The binder covers a surface of an XRE family transcriptional regulator from Betaproteobacteria that takes in an alanine-rich helical patch, a short strand with its flanking loops, and a stretch near the C-terminus. The binder is a nanobody (VHH), and its residues are numbered sequentially along the chain rather than by an antibody scheme. All structures and binding outcomes described here are computed, not measured.

Target sequence: MMPSDSDPRWLSLLRAEAARTSIAATAALLGYSRTSISLALAGRYTARTDTLARVVVERLDTPVDCPYLGETLESDVCRSYCTGPAPSHNPLKMAHWRACQQCQNCCKTEK

Starting nanobody: QVQLVESGGGLVQAGGSLRLSCAASGATDILNFMTWFRQAPGKEREFVAAVMWISGMTTYLPSVKGRFTISRDNAKNTVYLQMSSLKPEDTAVYYCGGIAGRRFKSEKYYDYWGQGTQVTVSS

This is the structural model for those sequences.
Amino acid sequence: MMPSDSDPRWLSLLRAEAARTSIAATAALLGYSRTSISLALAGRYTARTDTLARVVVERLDTPVDCPYLGETLESDVCRSYCTGPAPSHNPLKMAHWRACQQCQNCCKTEK
Amino acid sequence: QVQLVESGGGLVQAGGSLRLSCAASGATDILNFMTWFRQAPGKEREFVAAVMWISGMTTYLPSVKGRFTISRDNAKNTVYLQMSSLKPEDTAVYYCGGIAGRRFKSEKYYDYWGQGTQVTVSS
């Protein structure tokens, strides 16, 4: 196994949620103070990160309910629908893509 | 920090209509969806309808689609469930829910619920 300094999964989930909404909304969702979430995102949270990590995974590491399709999707699948290029040669896929552009469940990978 | 209050339940004959209301107060800007769930005696709480708080996009339990309409009034921070063509199987306690996350069909991810309002549809 090659060691790396990549973010652990819980921190990636936390960053994605904060980017999708805000630090304040993310803190409220998780039952933490805004300060605690801000420190965690900055890599400066020194309290019990194992507790925060479990809460983050429990609340954020979930499938996504798609309001357009009426289906539950894996998070990666939902992201692929909303972040991909406009499929202009397929009317059904284009209609879905347009719905995703208006959907707050869409979580862009870098913001 | 979000408070939800339902109203509008009651007794109605099959085929009739009711409109449920859910007034939201507090830090409502954290919400992604407002929803209606229902729970019949001896059954689990079941997703009924959702409206995305900002965009207004809606989705429904298939068995109520075409009979129920969810809508919102952002000026009043209120969500409505207009129920028509009611059937005895629609009898339940109806709960308003608010969720910041994306898993709006599963009750276990909710932190904000109203007290519930009884809807009874007689045959």

In the starting model, CDR3 runs alongside the target strand at D65 and also reaches target L29 and R59. CDR1 meets target A25, A28, P67 and N105, while CDR2 lies over target P67 and Q104. Each mutant is made from, and compared with, the baseline, meaning the best design so far.

The first mutant, D111N in CDR3, is expected to enhance affinity. Binder D111 forms a salt bridge with target R59, whereas the neutral asparagine only grazes target A28, L29 and R59, and binder I30 gains contact with target A24. An amide may suit the edge of this nonpolar patch better than a carboxylate, which is costly to strip of water. D111N enters the baseline.

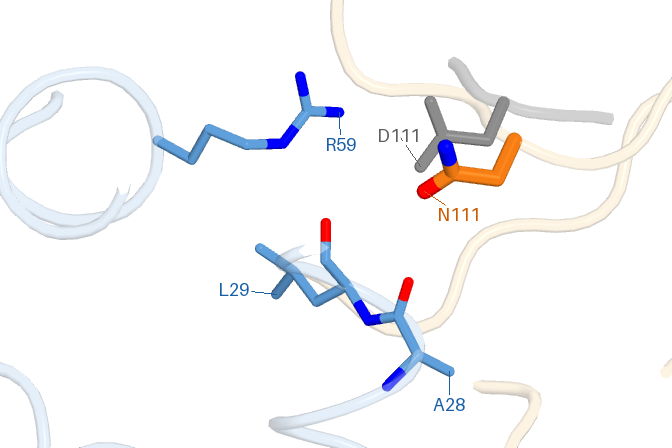
D111N beside target A28, L29 and R59, with the old side chain in gray, the new one in orange and target residues in blue. Only one of the repeated predictions is pictured each time, with dashes for its possible hydrogen bonds; some don't hold up in repeat predictions, and the text doesn't count them.

Combining A100P and S106D in CDR3 is also expected to enhance affinity. The alanine touches target L29, and the proline extends this contact to A28, which binder I30 relinquishes. Position 106 only brushes target D65 with either side chain. Proline may fill the patch better and stiffen the loop, but the two mutations cannot be credited separately. Both are carried forward.

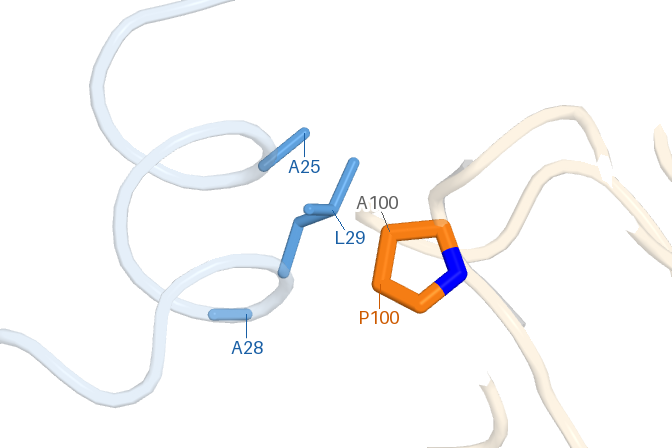
A100P with target A25, A28 and L29.

With F33A in CDR1 and Y110I in CDR3, affinity is expected to be enhanced. Binder F33 rests against target P67 and N105 and Y110 skims target R59, yet neither replacement keeps a consistent contact. Nearby, binder M52 shifts from target C103 to P67, M57 picks up target C103, I30 regains target A28, and F104 loses target C66. Removing aromatic bulk may let the loops settle differently, although the contacts offer no clear explanation. Both mutations join the baseline.

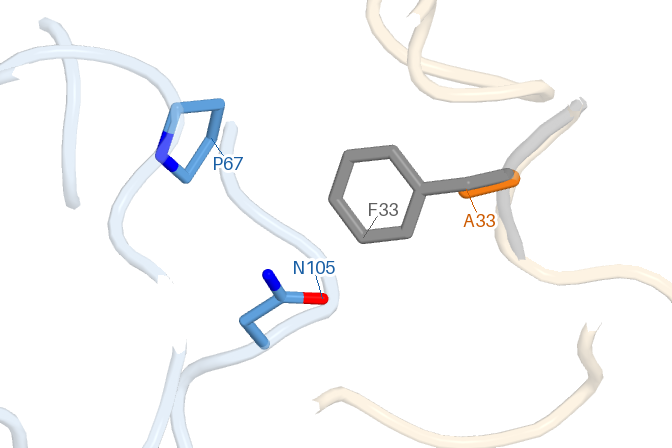
F33A with target P67 and N105.

The pair N32H in CDR1 and R102A in CDR3 is expected to reduce affinity. Histidine trades a hydrogen bond to target N105 for one to R20 and contact with Q104. Binder R102, despite the nearby positive charge of target R20, lies against R20, V64 and N105, bonds to the N105 backbone and forms a salt bridge with target E110. Alanine retains only the V64 contact and a main-chain hydrogen bond with target D65. Losing the arginine's reach is a plausible cause, and the baseline stands.

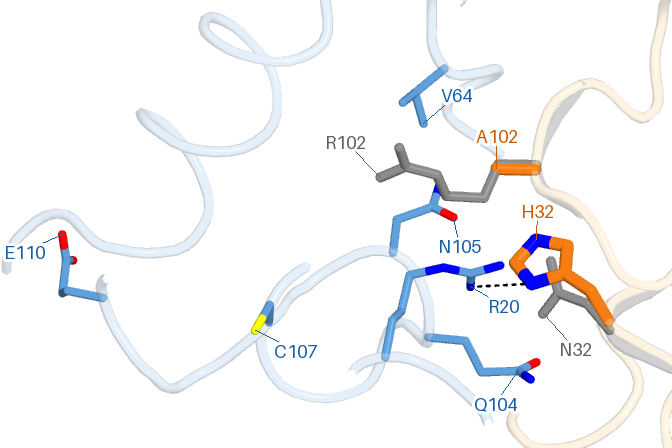
R102A and N32H with target R20, V64, Q104, N105 and E110.

I30T in CDR1 is expected to leave affinity essentially unchanged. Isoleucine covers target A24, A25 and A28, while the smaller threonine keeps A24 and A25. Its methyl group apparently supplies enough nonpolar surface for these alanines. The baseline retains isoleucine.

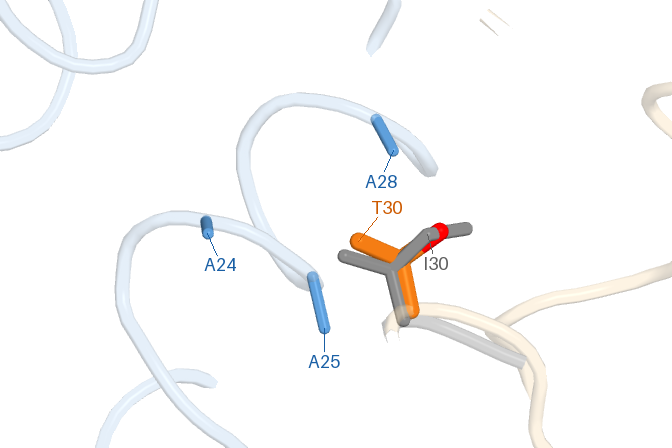
I30T with target A24, A25 and A28.

Introducing I54M in CDR2 with R102L in CDR3 is expected to reduce affinity. Methionine touches target Q104 as isoleucine does. Leucine preserves the packing against target R20, V64 and N105 but cannot form the E110 salt bridge or the bond to the N105 backbone, and binder M57 loses target C103. This suggests that nonpolar bulk alone does not replace the arginine's charged tip. Neither mutation is kept.

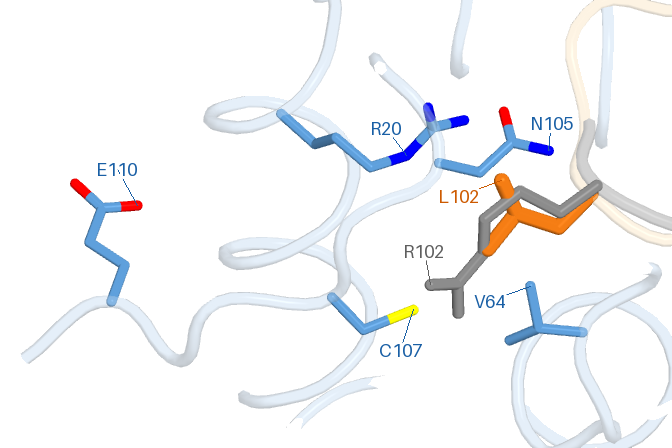
R102L with target R20, V64, N105, C107 and E110.

The CDR3 mutations D106N and N111L are expected to reduce affinity greatly. Position 106 remains at the margin of target D65. In the current baseline, binder N111 hydrogen-bonds to the backbone of target A28 and L29, whereas leucine makes no lasting contact. Binder I30 also loses target A24 and A28, and P100 loses its backbone bond to target R20. The amide may hold this side of the interface in place, though the charge removed at 106 could matter too. The pair is discarded.

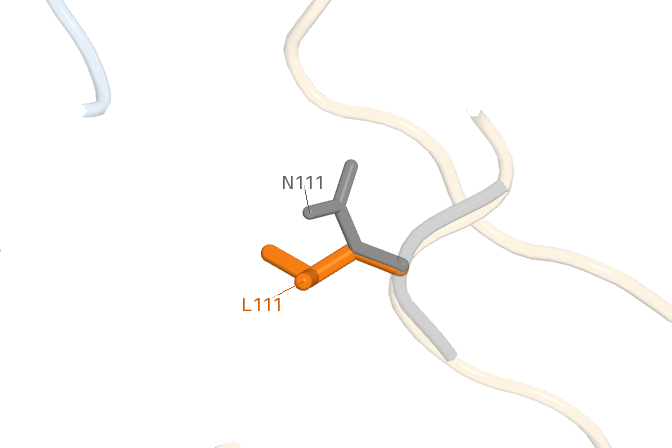
N111L, with the old binder laid onto the new pose and no target residue near enough to be drawn.

For G101Y with N111Y, both in CDR3, a large reduction in affinity is expected. The mutant cannot be placed reliably on the target, so its contacts are unknown. In the baseline, G101 sits lightly against target R20 and L29, and N111 bonds to the adjacent helix backbone. Two aromatic rings may not fit there, and the baseline is unchanged.

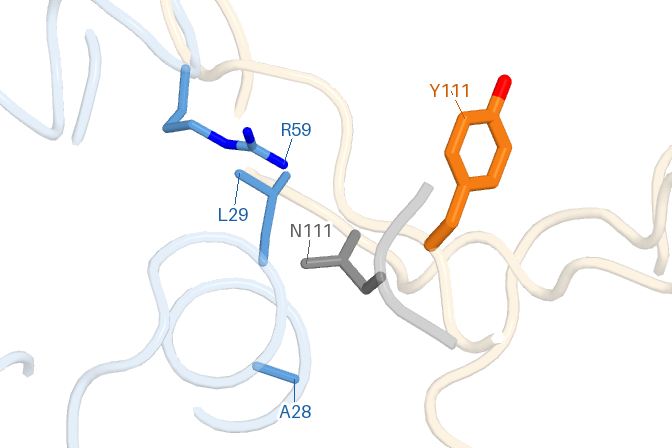
N111Y laid onto the baseline pose, with target A28, L29 and R59.

R103P, alone in CDR3, is expected to reduce affinity sharply. The arginine lies along target T62, P63 and D65 and forms a salt bridge with D65, while the mutant has no dependable bound arrangement. Proline removes both the charge and the backbone NH, and probably distorts a segment whose neighbouring residues hydrogen-bond to the target strand. Arginine stays.

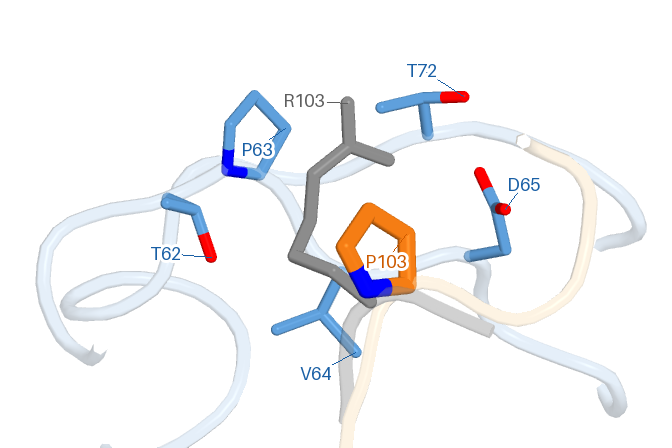
R103P with target T62, P63, V64, D65 and T72.

Together, P100L and F104Y in CDR3 are expected to reduce affinity substantially. Leucine still touches target A28 and L29 but gives up A25 and the backbone bond to R20. Tyrosine keeps the phenylalanine's interactions with target D65 but loses P67. Binder N32 gains a backbone hydrogen bond to target Q104, while I30 loses target A24 and A28 and M57 loses target C103. The larger side chains seem to disturb the fit across all three loops, and neither is retained.

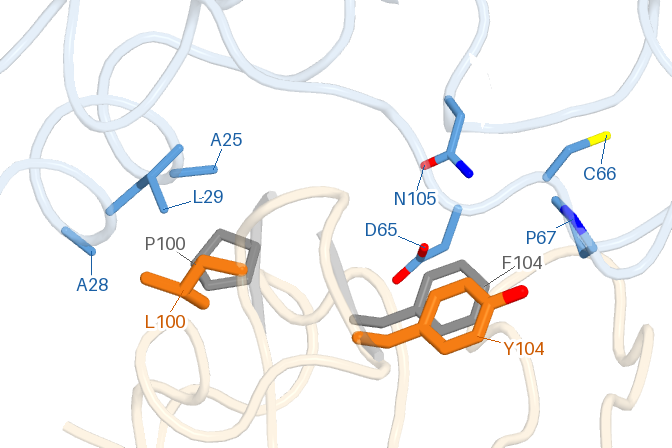
P100L and F104Y with target A25, A28, L29, D65 and P67.

The next mutant carries M57W in CDR2 and K108W in CDR3, a combination expected to reduce affinity greatly. Binder M57 nestles against target P67, Y68 and C103, and K108 makes a backbone hydrogen bond to target R59. No trustworthy complex emerges with the tryptophans, so crowding by their rigid rings is only a conjecture. The baseline holds.

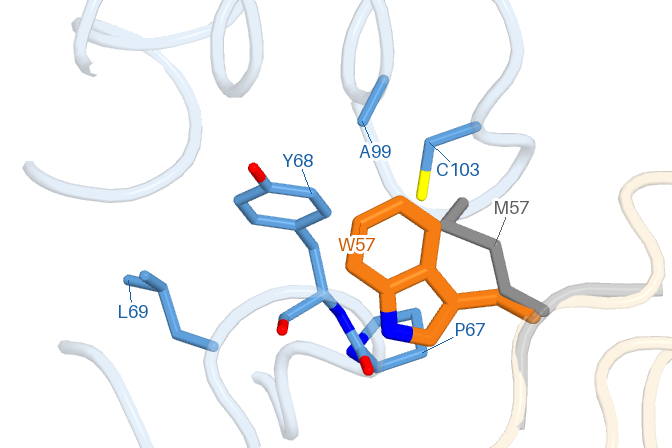
M57W laid onto the baseline pose, with target P67, Y68, L69, A99 and C103.

G101R and Y109F in CDR3 are likewise expected to reduce affinity severely. Binder Y109 leans on target R59 and T62 and has a backbone hydrogen bond to R59, but the mutant's position on the target is uncertain. Phenylalanine removes only a hydroxyl, whereas arginine at 101 brings bulk and positive charge near target R20. The latter seems the likelier cause, though it is not isolated, and both are dropped.

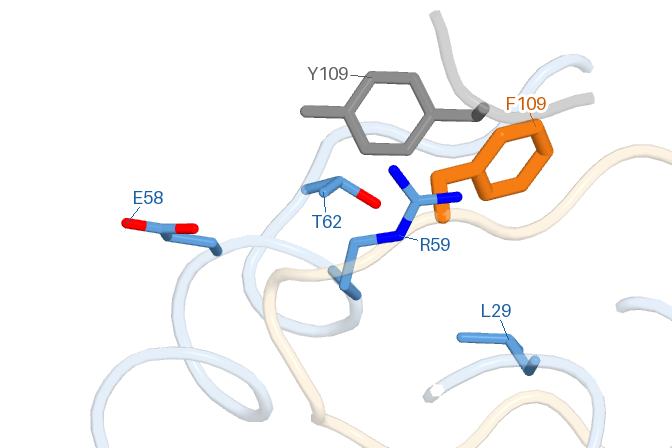
Y109F laid onto the baseline pose, with target L29, E58, R59 and T62.

The single CDR3 mutation D106G is expected to reduce affinity by a wide margin. The aspartate has only a glancing contact with target D65, yet the glycine mutant finds no well-defined binding mode. Direct contacts do not explain this. Glycine may make the loop too flexible, or the aspartate may stabilize a loop rich in positive charges. D106 is kept.

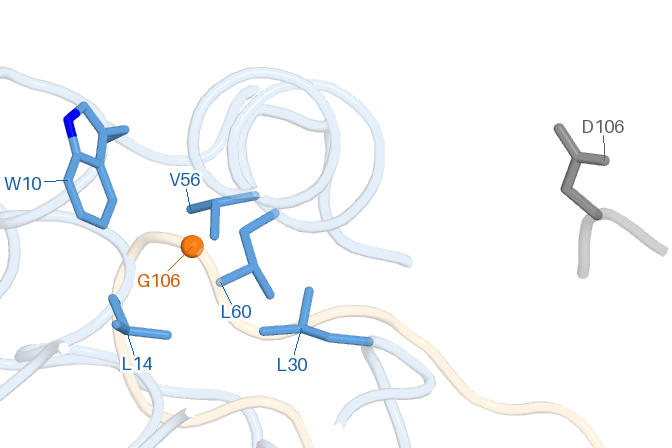
D106G laid onto the baseline pose, with target W10, L14, L30, V56 and L60.

In CDR2, T59R is expected to reduce affinity. Threonine simply touches target P67. Arginine keeps that contact, reaches target G70 and hydrogen-bonds to the backbone of P67 and Y68, so the contacts alone would suggest a gain. Perhaps desolvating and immobilizing a long, charged side chain costs more than the new bonds return. Threonine remains in the baseline.

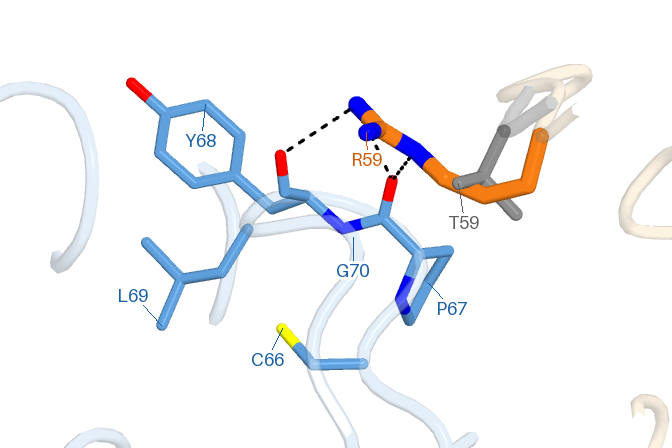
Binder T59R with target C66, P67, Y68, L69 and G70.

Changing adjacent CDR3 residues, G101L and R102H, is expected to reduce affinity strongly. The mutant's placement is too uncertain for contacts to be assigned. Leucine adds bulk where glycine approaches target R20 and L29, and the shorter, largely neutral histidine is unlikely to reproduce the arginine's links to target N105 and E110. Either could be responsible, and neither is adopted.

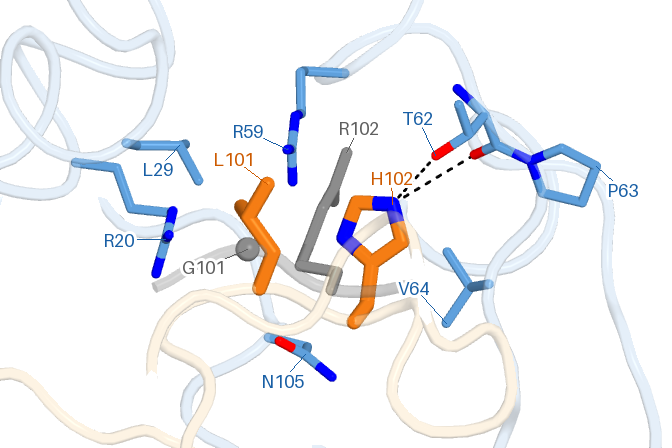
R102H and G101L with target R20, L29, V64 and N105 among the residues drawn.

When R102I is paired with R103S in CDR3, affinity is expected to be greatly reduced. Isoleucine keeps contact with target V64 and N105 and the main-chain bond to D65, and serine hydrogen-bonds to target T62 and the P63 backbone. However, the salt bridges to target E110 and D65 disappear, binder I30 and P100 lose target A28, and Y109 no longer lies against target R59. The new hydrogen bonds apparently cannot make up for these losses, so the baseline keeps both arginines.

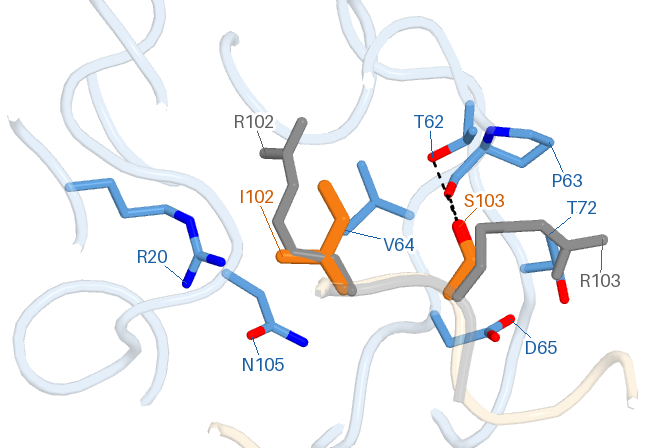
R102I and R103S with target R20, T62, P63, V64, D65 and N105.

S55H in CDR2 with P100S in CDR3 is expected to reduce affinity. Binder S55 only skirts target Q102 and Q104, whereas histidine rests on Q102 and bonds to its backbone. Serine at 100 keeps target L29 but loses A25, A28 and the backbone bond to R20, and binder M57 loses target C103. The loss of proline's packing and rigidity plausibly outweighs any benefit from the histidine. This mutant is set aside.

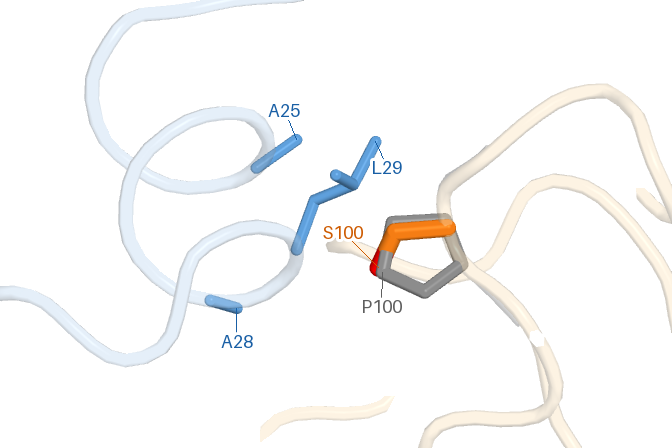
P100S with target A25, A28 and L29.

The best design overall is the third mutant, which carries F33A, A100P, S106D, Y110I and D111N. Its interface is modelled with confidence, and together these mutations are expected to enhance affinity greatly over the starting nanobody.

Final nanobody: QVQLVESGGGLVQAGGSLRLSCAASGATDILNAMTWFRQAPGKEREFVAAVMWISGMTTYLPSVKGRFTISRDNAKNTVYLQMSSLKPEDTAVYYCGGIPGRRFKDEKYINYWGQGTQVTVSS

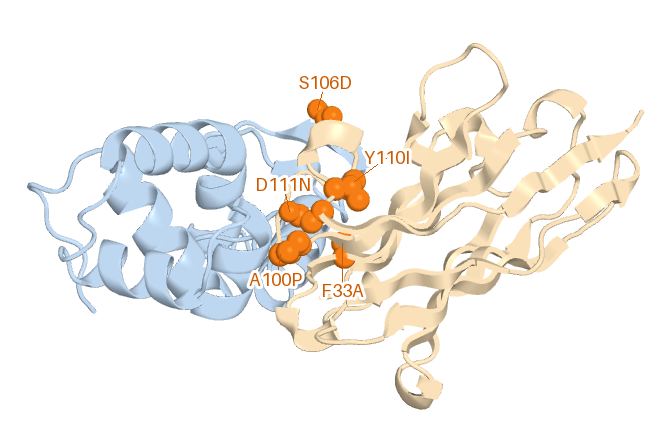
The whole final complex, with the target in pale blue, the binder in pale orange and side chains that differ from the start as orange spheres.

Against this target, the predictions favor a CDR3 that hydrogen-bonds to target D65 through the backbone of binder R102, F104 and K105. Long, positive side chains are preferred at 102 and 103, where arginines pair with target E110 and D65, respectively. The helical patch from target A24 to L29 suits compact partners: proline at binder 100, isoleucine or threonine at 30, and a neutral amide at 111 that can bond to the target backbone. Around target P67, the favored binder surface is the largely nonpolar group of M52, M57, T59 and F104, with no need for an aromatic ring at 33, while binder Y109 covers target R59 and T62.

The predictions disfavor proline at binder 103, glycine in place of the aspartate at 106, and arginine at 59, each examined alone. Evidence from paired mutations also argues against replacing R102 or P100, enlarging G101, or placing bulky side chains at 57, 108 and 111. On the whole, they favor preserving the shape and charge pairing of CDR3 over adding contacts at the edge of the interface.